A tryptophan on one strand of this peptidase from Sandarakinorhabdus marks the binding site, which takes in the neighboring loops and a helix bearing leucines and arginines. An 82-residue minibinder was varied against this surface, one candidate at a time. All structures and binding outcomes described here were computed, not measured.

Target sequence: MKLQISSSLHQNLLDWAAASPATEICGLLVGRGNCVERLVPARNVAPDPARSFEIDPASLLGVHREVRANGQQVIGHWHSHPNGRAEPSARDAARALDNGQIWLILAGGGATAWQARSSGAGPARFEAVTLELC

Starting binder: MTIEKAREFVRKLREEMADFPEYIEIAKKKMEKVLQATDDDEAERAMEEVIEEYAKNGVLPNLPQGAMDVLVEFMEAVEESR

Predicted starting complex, target first:
């Protein structure tokens, strides 16, 4: 599977992550199929934003409502790892479902894409998704 | 929002998450508050607490699409009743 994102949207994510080196930033990936058409930044409302993220619930549900009206989809979400680790954390794995959504992680000046897969007997495990710049 | 409508949202939410019983468990107590509510305001507040429970456990963005649709419908119903 491939996730398609324009070079300009990709660079915006990297710039935003670099601008917030001490806290996790987050938001939504909106588009059609596997093609990101729009980034929706959201406020991180986690109690400890240096080490965790929680997308503002009103914004999250509002975007889902909006895309229902305009024929787009929430493809997944993005967040940054200030600690520089490109892989999903144990916390990410504990919260993930095998529901087809993309997890896009910003770390170390780069971006990596992931999907959670059911392991049948334990927490989901993440498979790498090819990120294609276009 | 009426008690009857709020209970319908809980039933739909459980249906959409039938394959993910761990997620039902996260908000189980709040869902029971909806089912046991004795007036409309209590039922509406308990349903808002279901959303809050998913959010504080960090799983709200990861809910299955069908469950997200139920939550969007709930928000729309609340807005229309005001």
């Amino acid at each position: 599977m491939k996730l398609q994102i324009s070079s300009s949207l990709h660079q915006n994510l990297l710039d935003w992550a670099a601008a917030s080196p001490a806290t996790e930033i987050c938001g939504l990936l909106v588009g059609r199929g596997n093609c990101v058409e729009r980034l929706v930044p959201a406020r991180n409302v986690a109690p400890d934003p240096a080490r965790s993220f929680e997308i503002d619930p009103a914004s999250l549900l509002g975007v889902h409502r909006e895309v229902r009206a305009n024929g787009q989809q929430v493809i997944g979400h993005w967040h940054s790892h200030p600690n520089g680790r490109a892989e999903p954390s144990a916390r990410d794995a504990a919260r993930a479902l095998d529901n087809g959504q993309i997890w896009l992680i910003l770390a170390g000046g780069g971006a990596t894409a992931w999907q959670a897969r059911s392991s049948g007997a334990g927490p989901a495990r993440f498979e790498a998704v090819t990120l294609e710049l276009c | 929002m009426t008690i009857e409508k709020a209970r319908e949202f809980v039933r739909k939410l459980r249906e959409e998450m039938a394959d993910f019983p761990e997620y039902i468990e996260i908000a189980k107590k709040k869902m029971e508050k909806v089912l046991q509510a004795t007036d409309d305001d209590e039922a509406e507040r308990a349903m808002e607490e279901v959303i809050e429970e998913y959010a504080k456990n960090g799983v709200l963005p990861n809910l299955p699409q069908g469950a997200m649709d139920v939550l969007v419908e709930f928000m729309e119903a609340v807005e229309e009743s005001r």

The binder began with a loop, residues 59 to 64, lying across the target's L60, R95, L97 and W103. Its fourth helix met the target's L61, H64, R65 and R68.

The first candidate was E73→D, at a position in the binder's fourth helix that had no steady target contact. It was predicted to stabilize the complex and became the current lead. D73 formed a salt bridge with the target's R68, and binder D69 gained a backbone hydrogen bond to that arginine. The shorter side chain probably placed its charge better.

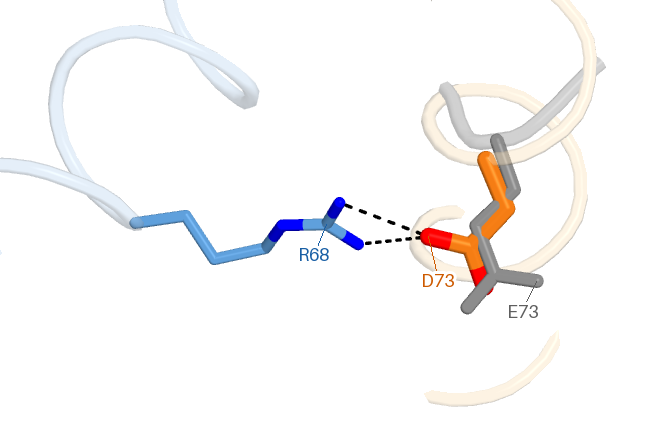
E73→D beside the target's R68, with the old side chain gray, the new one orange and target residues blue. Dashes in these pictures mark polar contacts in a single prediction; a bond that most other predictions lack is treated as absent in the text.

Next came K56→R/L63→E/Q65→N. K56, in the third helix, had no steady contact, while L63 grazed the target's L97 and N99, and Q65 its H64. The complex was predicted to be strongly destabilized. R56 made a salt bridge with target E54, but the pose shifted, and binder F20, Y23 and V59 lost contacts with L97 or R95. Those losses may have outweighed the new bridge.

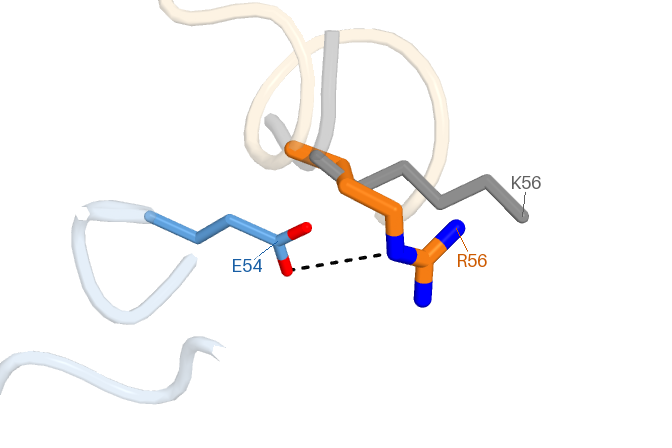
K56→R near the target's E54, with the old binder laid onto the new pose.

In F20→Y/A55→R/P61→H, the old phenylalanine had rested on the target's L97, the alanine had brushed E54 and P57, and the proline had packed against I55 and L60. This set was predicted to stabilize the complex and became the current lead. Y20 stayed on L97, R55 reached V45 and P57, and H61 added F53 and H77 to the proline's contacts. Broader packing was a plausible cause, though no change was tested alone.

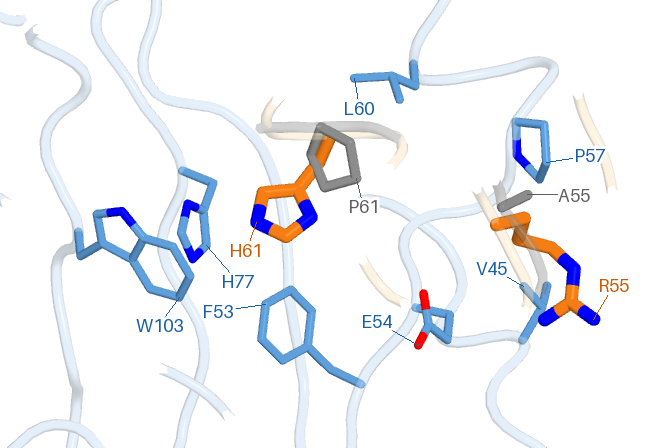
P61→H and A55→R among the target's V45, F53, P57, L60 and H77.

E22→K reversed a charge in the second helix that only skimmed the target's L97. Predicted stability was essentially unchanged, and the lead stood. K22 merely grazed target G122, so neither side chain seemed to contribute.

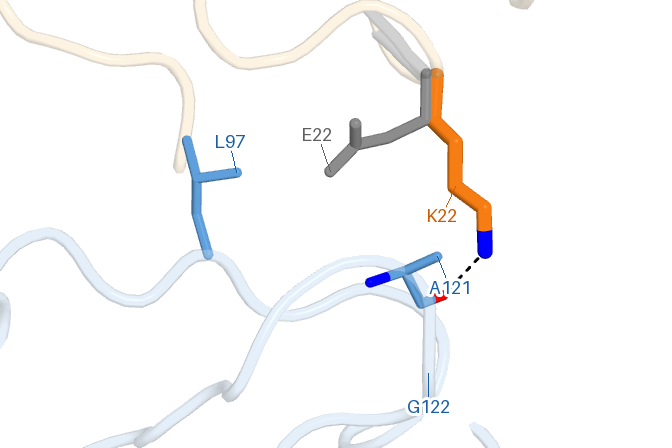
E22→K near the target's L97, A121 and G122.

G58→Y/P64→W/V72→Q replaced a loop glycine whose backbone bonded to the target's R95, a proline lying on L97, and a valine packed against H64, R65 and R68. The prediction was a severe destabilization, with no reliable pose from which to read contacts. Two large rings may have crowded the loop, but that remained a guess.

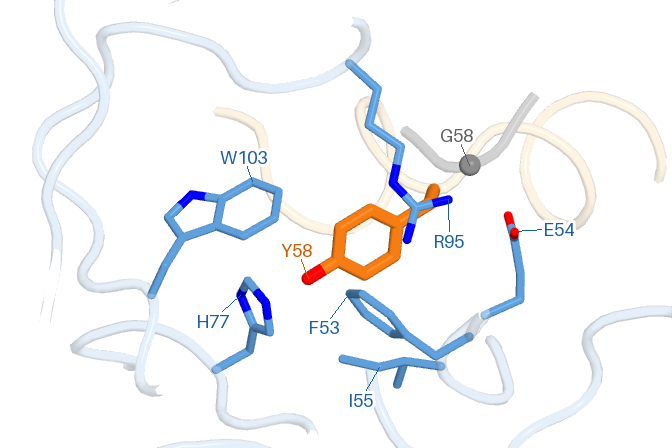
G58→Y with the target's F53, E54, R95 and W103.

The following candidate was Y23→A/M68→I/E76→M. Y23 had bonded to the backbone of target R95 and packed on L97, M68 had touched L60 and H64, and E76 had formed salt bridges with R65 and R68. Together the changes were predicted to stabilize the complex, and they entered the lead. A23 only brushed L97, I68 kept H64, and M76 lay against R65. Meanwhile binder N62 traded its bond to the R95 backbone for bonds to the L97 backbone and Q101, and packed on W103. Removing the tyrosine perhaps let this loop settle better.

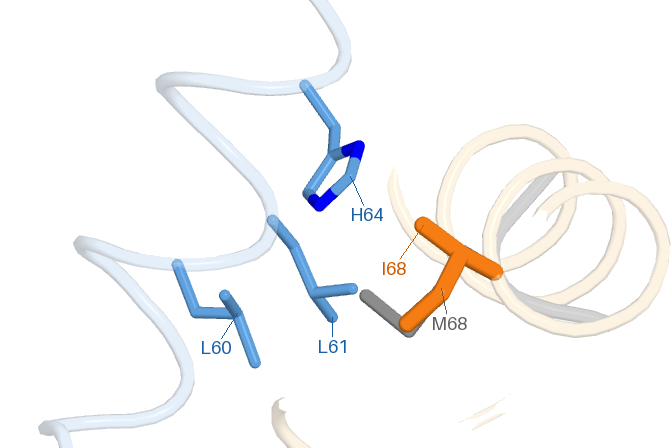
M68→I beside the target's L60, L61 and H64.

R55→H/G58→Q/N62→Y altered that asparagine, an arginine then packed on the target's E54 and P57, and a glycine grazing E54 and R95. It was predicted to destabilize the complex sharply. H55 bonded to E54 and Q58 to R91 and R95, while Y62 packed on H77, R95 and W103 but lacked the asparagine's bonds to L97 and Q101. The new contacts apparently did not compensate.

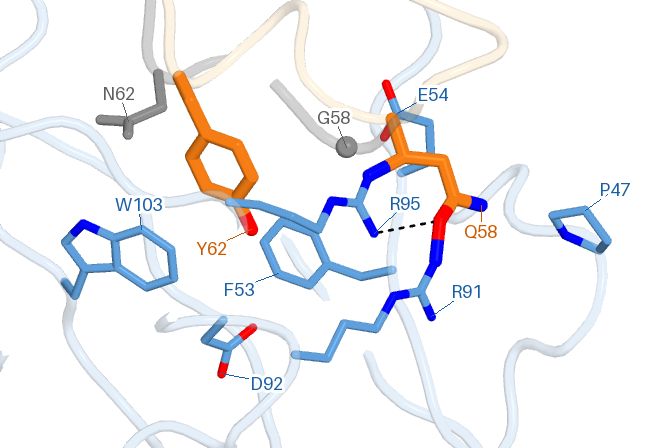
N62→Y and G58→Q among the target's F53, E54, R91, R95 and W103.

L71→E changed a fourth-helix leucine that packed against the target's L61. Destabilization was predicted, and the leucine was kept. E71 still touched L61, so the likely cost was holding a charge against a hydrophobic side chain.

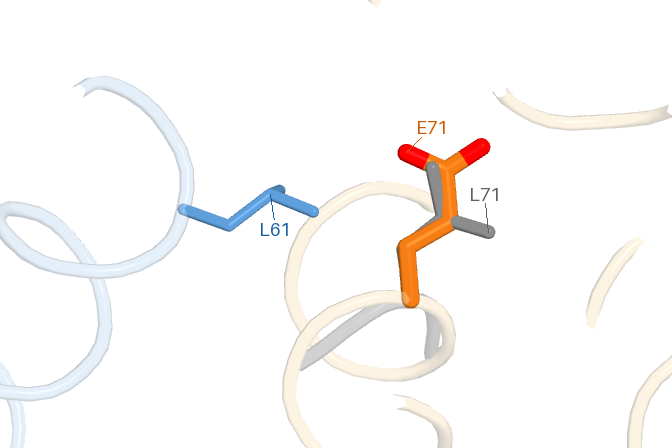
L71→E against the target's L61.

V59→I enlarged a loop residue in faint contact with the target's R95. The complex was predicted to be about as stable as before, and the change was not kept. I59 packed on L97, evidently to little benefit.

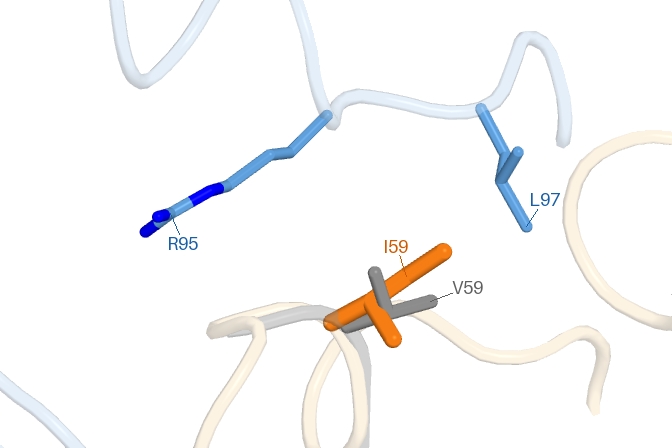
V59→I near the target's R95 and L97.

In H61→N/L63→F/D73→N, the histidine had packed against the target's F53, I55, L60 and H77, the leucine's backbone had bonded to Q101, and the aspartate had paired with R68. This candidate was predicted to destabilize the complex. N61 bonded to the backbones of F53 and I55 but left L60 and H77, and N73 made only a hydrogen bond to R68. F63 kept the backbone bond, although binder N62 lost its own bond to Q101. Reduced packing and the missing charge could both have mattered.

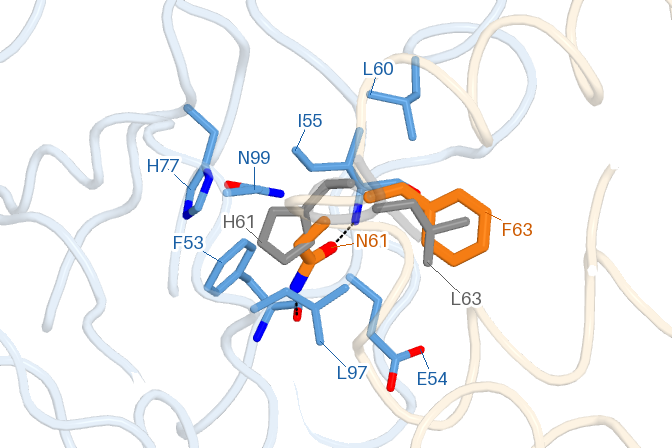
H61→N and L63→F with the target's F53, I55, L60, H77, L97 and N99.

G58→N added a side chain where the glycine had lightly touched the target's E54 and R95. It left predicted stability about level, and the lead was retained. N58 bonded to the F53 backbone and packed on F53 and E54, showing that glycine was not essential here and that extra contacts need not help.

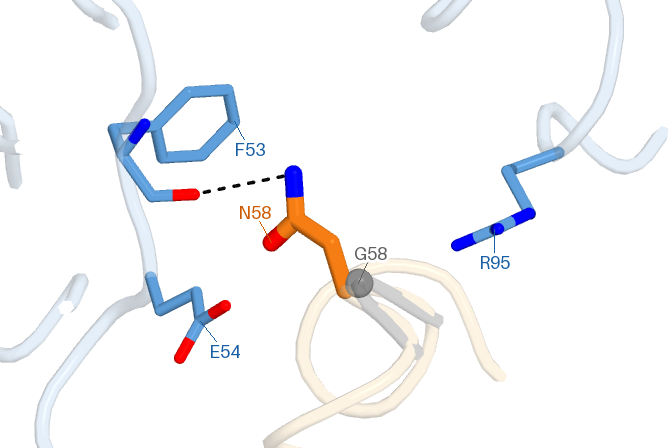
G58→N near the target's F53, E54 and R95.

N62→R replaced the asparagine that bonded to the target's L97, N99 and Q101 and lay against W103. A large destabilization was predicted. R62 kept W103 and the backbone bond to N99, and gained a salt bridge with D92, but lost the other two bonds. The short amide seemed to suit this polar niche better than a long, charged chain.

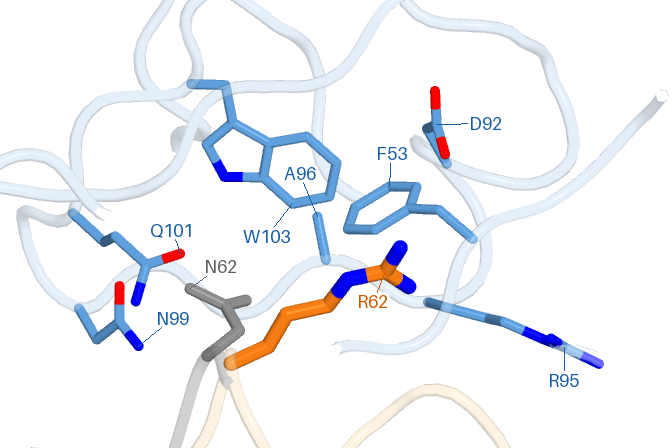
N62→R among the target's D92, N99, Q101 and W103.

N57→Q/N62→H/V72→E changed the same asparagine, along with N57, which grazed the target's R95, and V72, which packed on L61, R65 and R68. These changes were predicted to destabilize the complex markedly. Q57 bonded to R95, H62 to the R95 and L97 backbones, and E72 formed salt bridges with both helix arginines. However, H62 held Q101 only through its own backbone, and binder residues 72 and 75 left target L61, as H61 left L60. Lost hydrophobic packing may have been part of the cost.

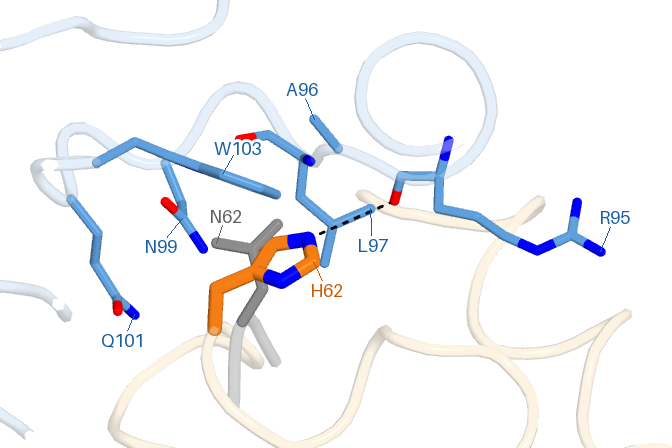
N62→H with the target's R95, L97, N99, Q101 and W103.

V59→D/N62→S/D73→L removed the valine near the target's R95, the asparagine beside W103, and the aspartate paired with R68. The predicted complex was far less stable. D59 sat near the like charge of target E54, S62 bonded only to the R95 backbone, and L73 scarcely reached R68. Binder Y20 also lost its hold on L97 and D98, leaving several plausible causes.

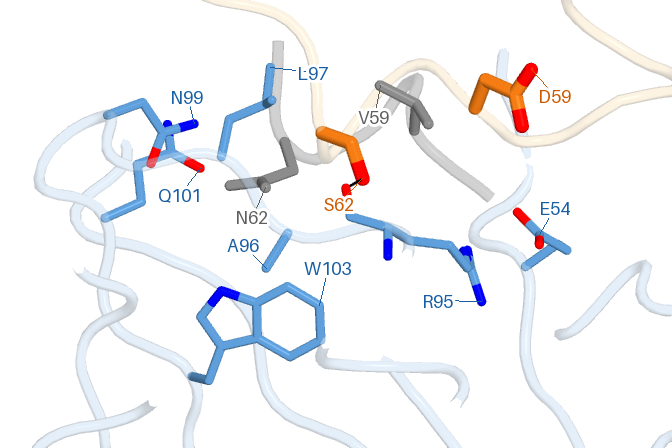
N62→S and V59→D with the target's E54, R95, L97, Q101 and W103.

M76→E restored the starting glutamate where methionine lay on the target's R65. No real change in stability was predicted, so M76 stayed. The salt bridges with R65 and R68 returned without benefit, suggesting that the earlier gain owed more to Y23→A, M68→I or both.

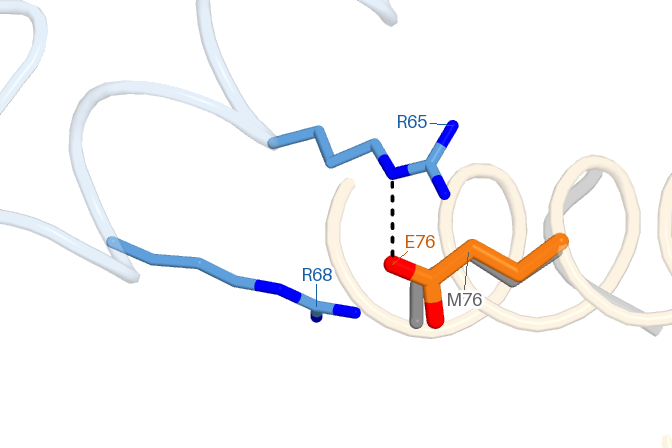
M76→E beside the target's R65 and R68.

E79→N neutralized a fourth-helix glutamate that formed a salt bridge with the target's R65. The complex was predicted to be neither stabilized nor destabilized, and the lead held. N79 had no steady contact, so this bridge near the helix end was probably worth little.

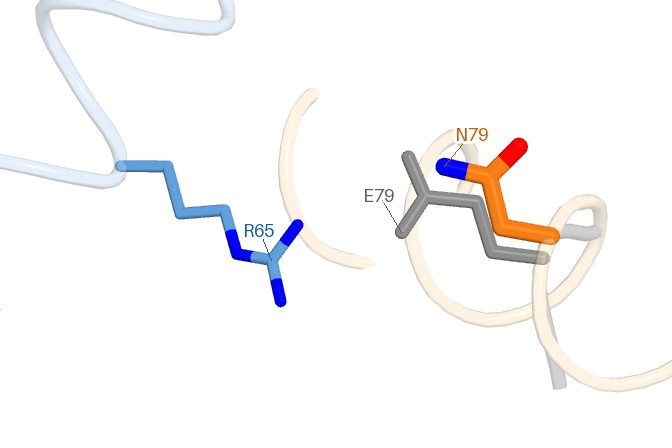
E79→N near the target's R65.

I51→T/G58→D/E79→R changed that glutamate, the glycine near the target's E54 and R95, and an isoleucine brushing P57 and L61. Predicted stability fell steeply. T51 and R79 made no steady contacts, and D58 only faint ones. Elsewhere, binder N62 lost Q101, D69 its backbone bond to R68, and L71 its packing on L61. Placing like charges near E54 and R65 may have disturbed the fit.

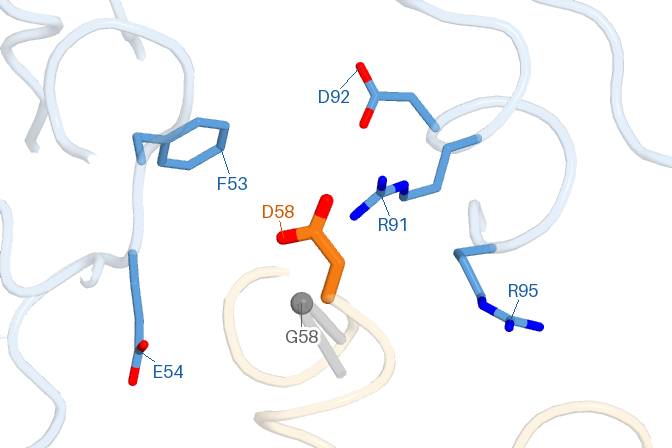
G58→D near the target's F53, E54, R91 and R95.

N62→Y, on its own, replaced the asparagine bonded to the target's L97, N99 and Q101. It was predicted to destabilize the complex greatly. Y62 packed on R95, A96 and W103 and kept the N99 bond, but the L97 and Q101 bonds disappeared, as did binder L63's bond to Q101. Ring packing apparently could not replace this network.

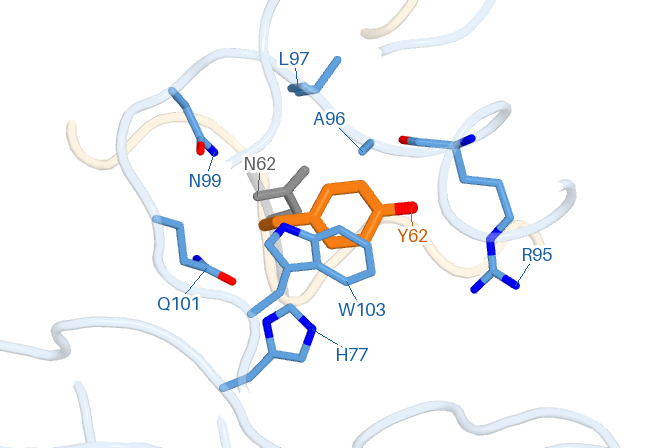
N62→Y among the target's R95, A96, L97, N99, Q101 and W103.

The best design carried F20→Y/Y23→A/A55→R/P61→H/M68→I/E73→D/E76→M. It was predicted to form a far more stable complex than the starting binder, with a confidently modelled interface.

Final binder: MTIEKAREFVRKLREEMADYPEAIEIAKKKMEKVLQATDDDEAERAMEEVIEEYRKNGVLHNLPQGAIDVLVDFMMAVEESR

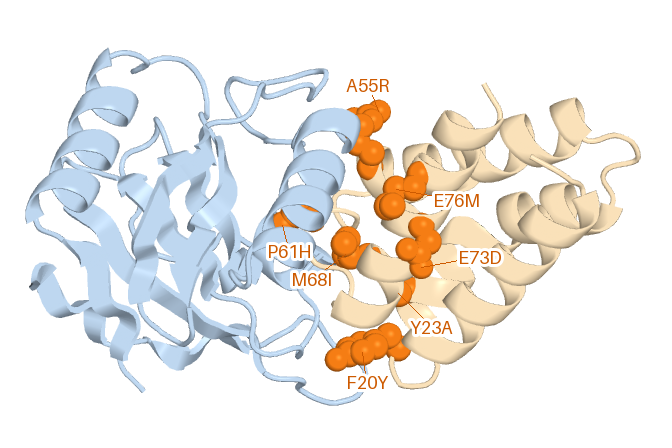
The final complex, with the target pale blue, the binder pale orange and side chains that differ from the start as orange spheres.

Against this target, the predictions favor asparagine at binder position 62, beside W103 and bonded to L97, N99 and Q101. Arginine and tyrosine were each costly there, and histidine and serine appeared only in strongly destabilized candidates. They also favor a short acid at 73 for the target's R68 and a hydrophobic residue at 71, which joins V72 and M75 in covering the target's L61. Histidine at 61, against F53, I55, L60 and H77, is supported only by combined changes, as are Y20, A23, R55 and I68. Positions 22, 58, 59, 76 and 79 each tolerated a single substitution without gain. The predictions argue against putting charge on the target's L61, probably against acids near its E54, and against trading the loop's hydrogen bonds for bulk or a new salt bridge.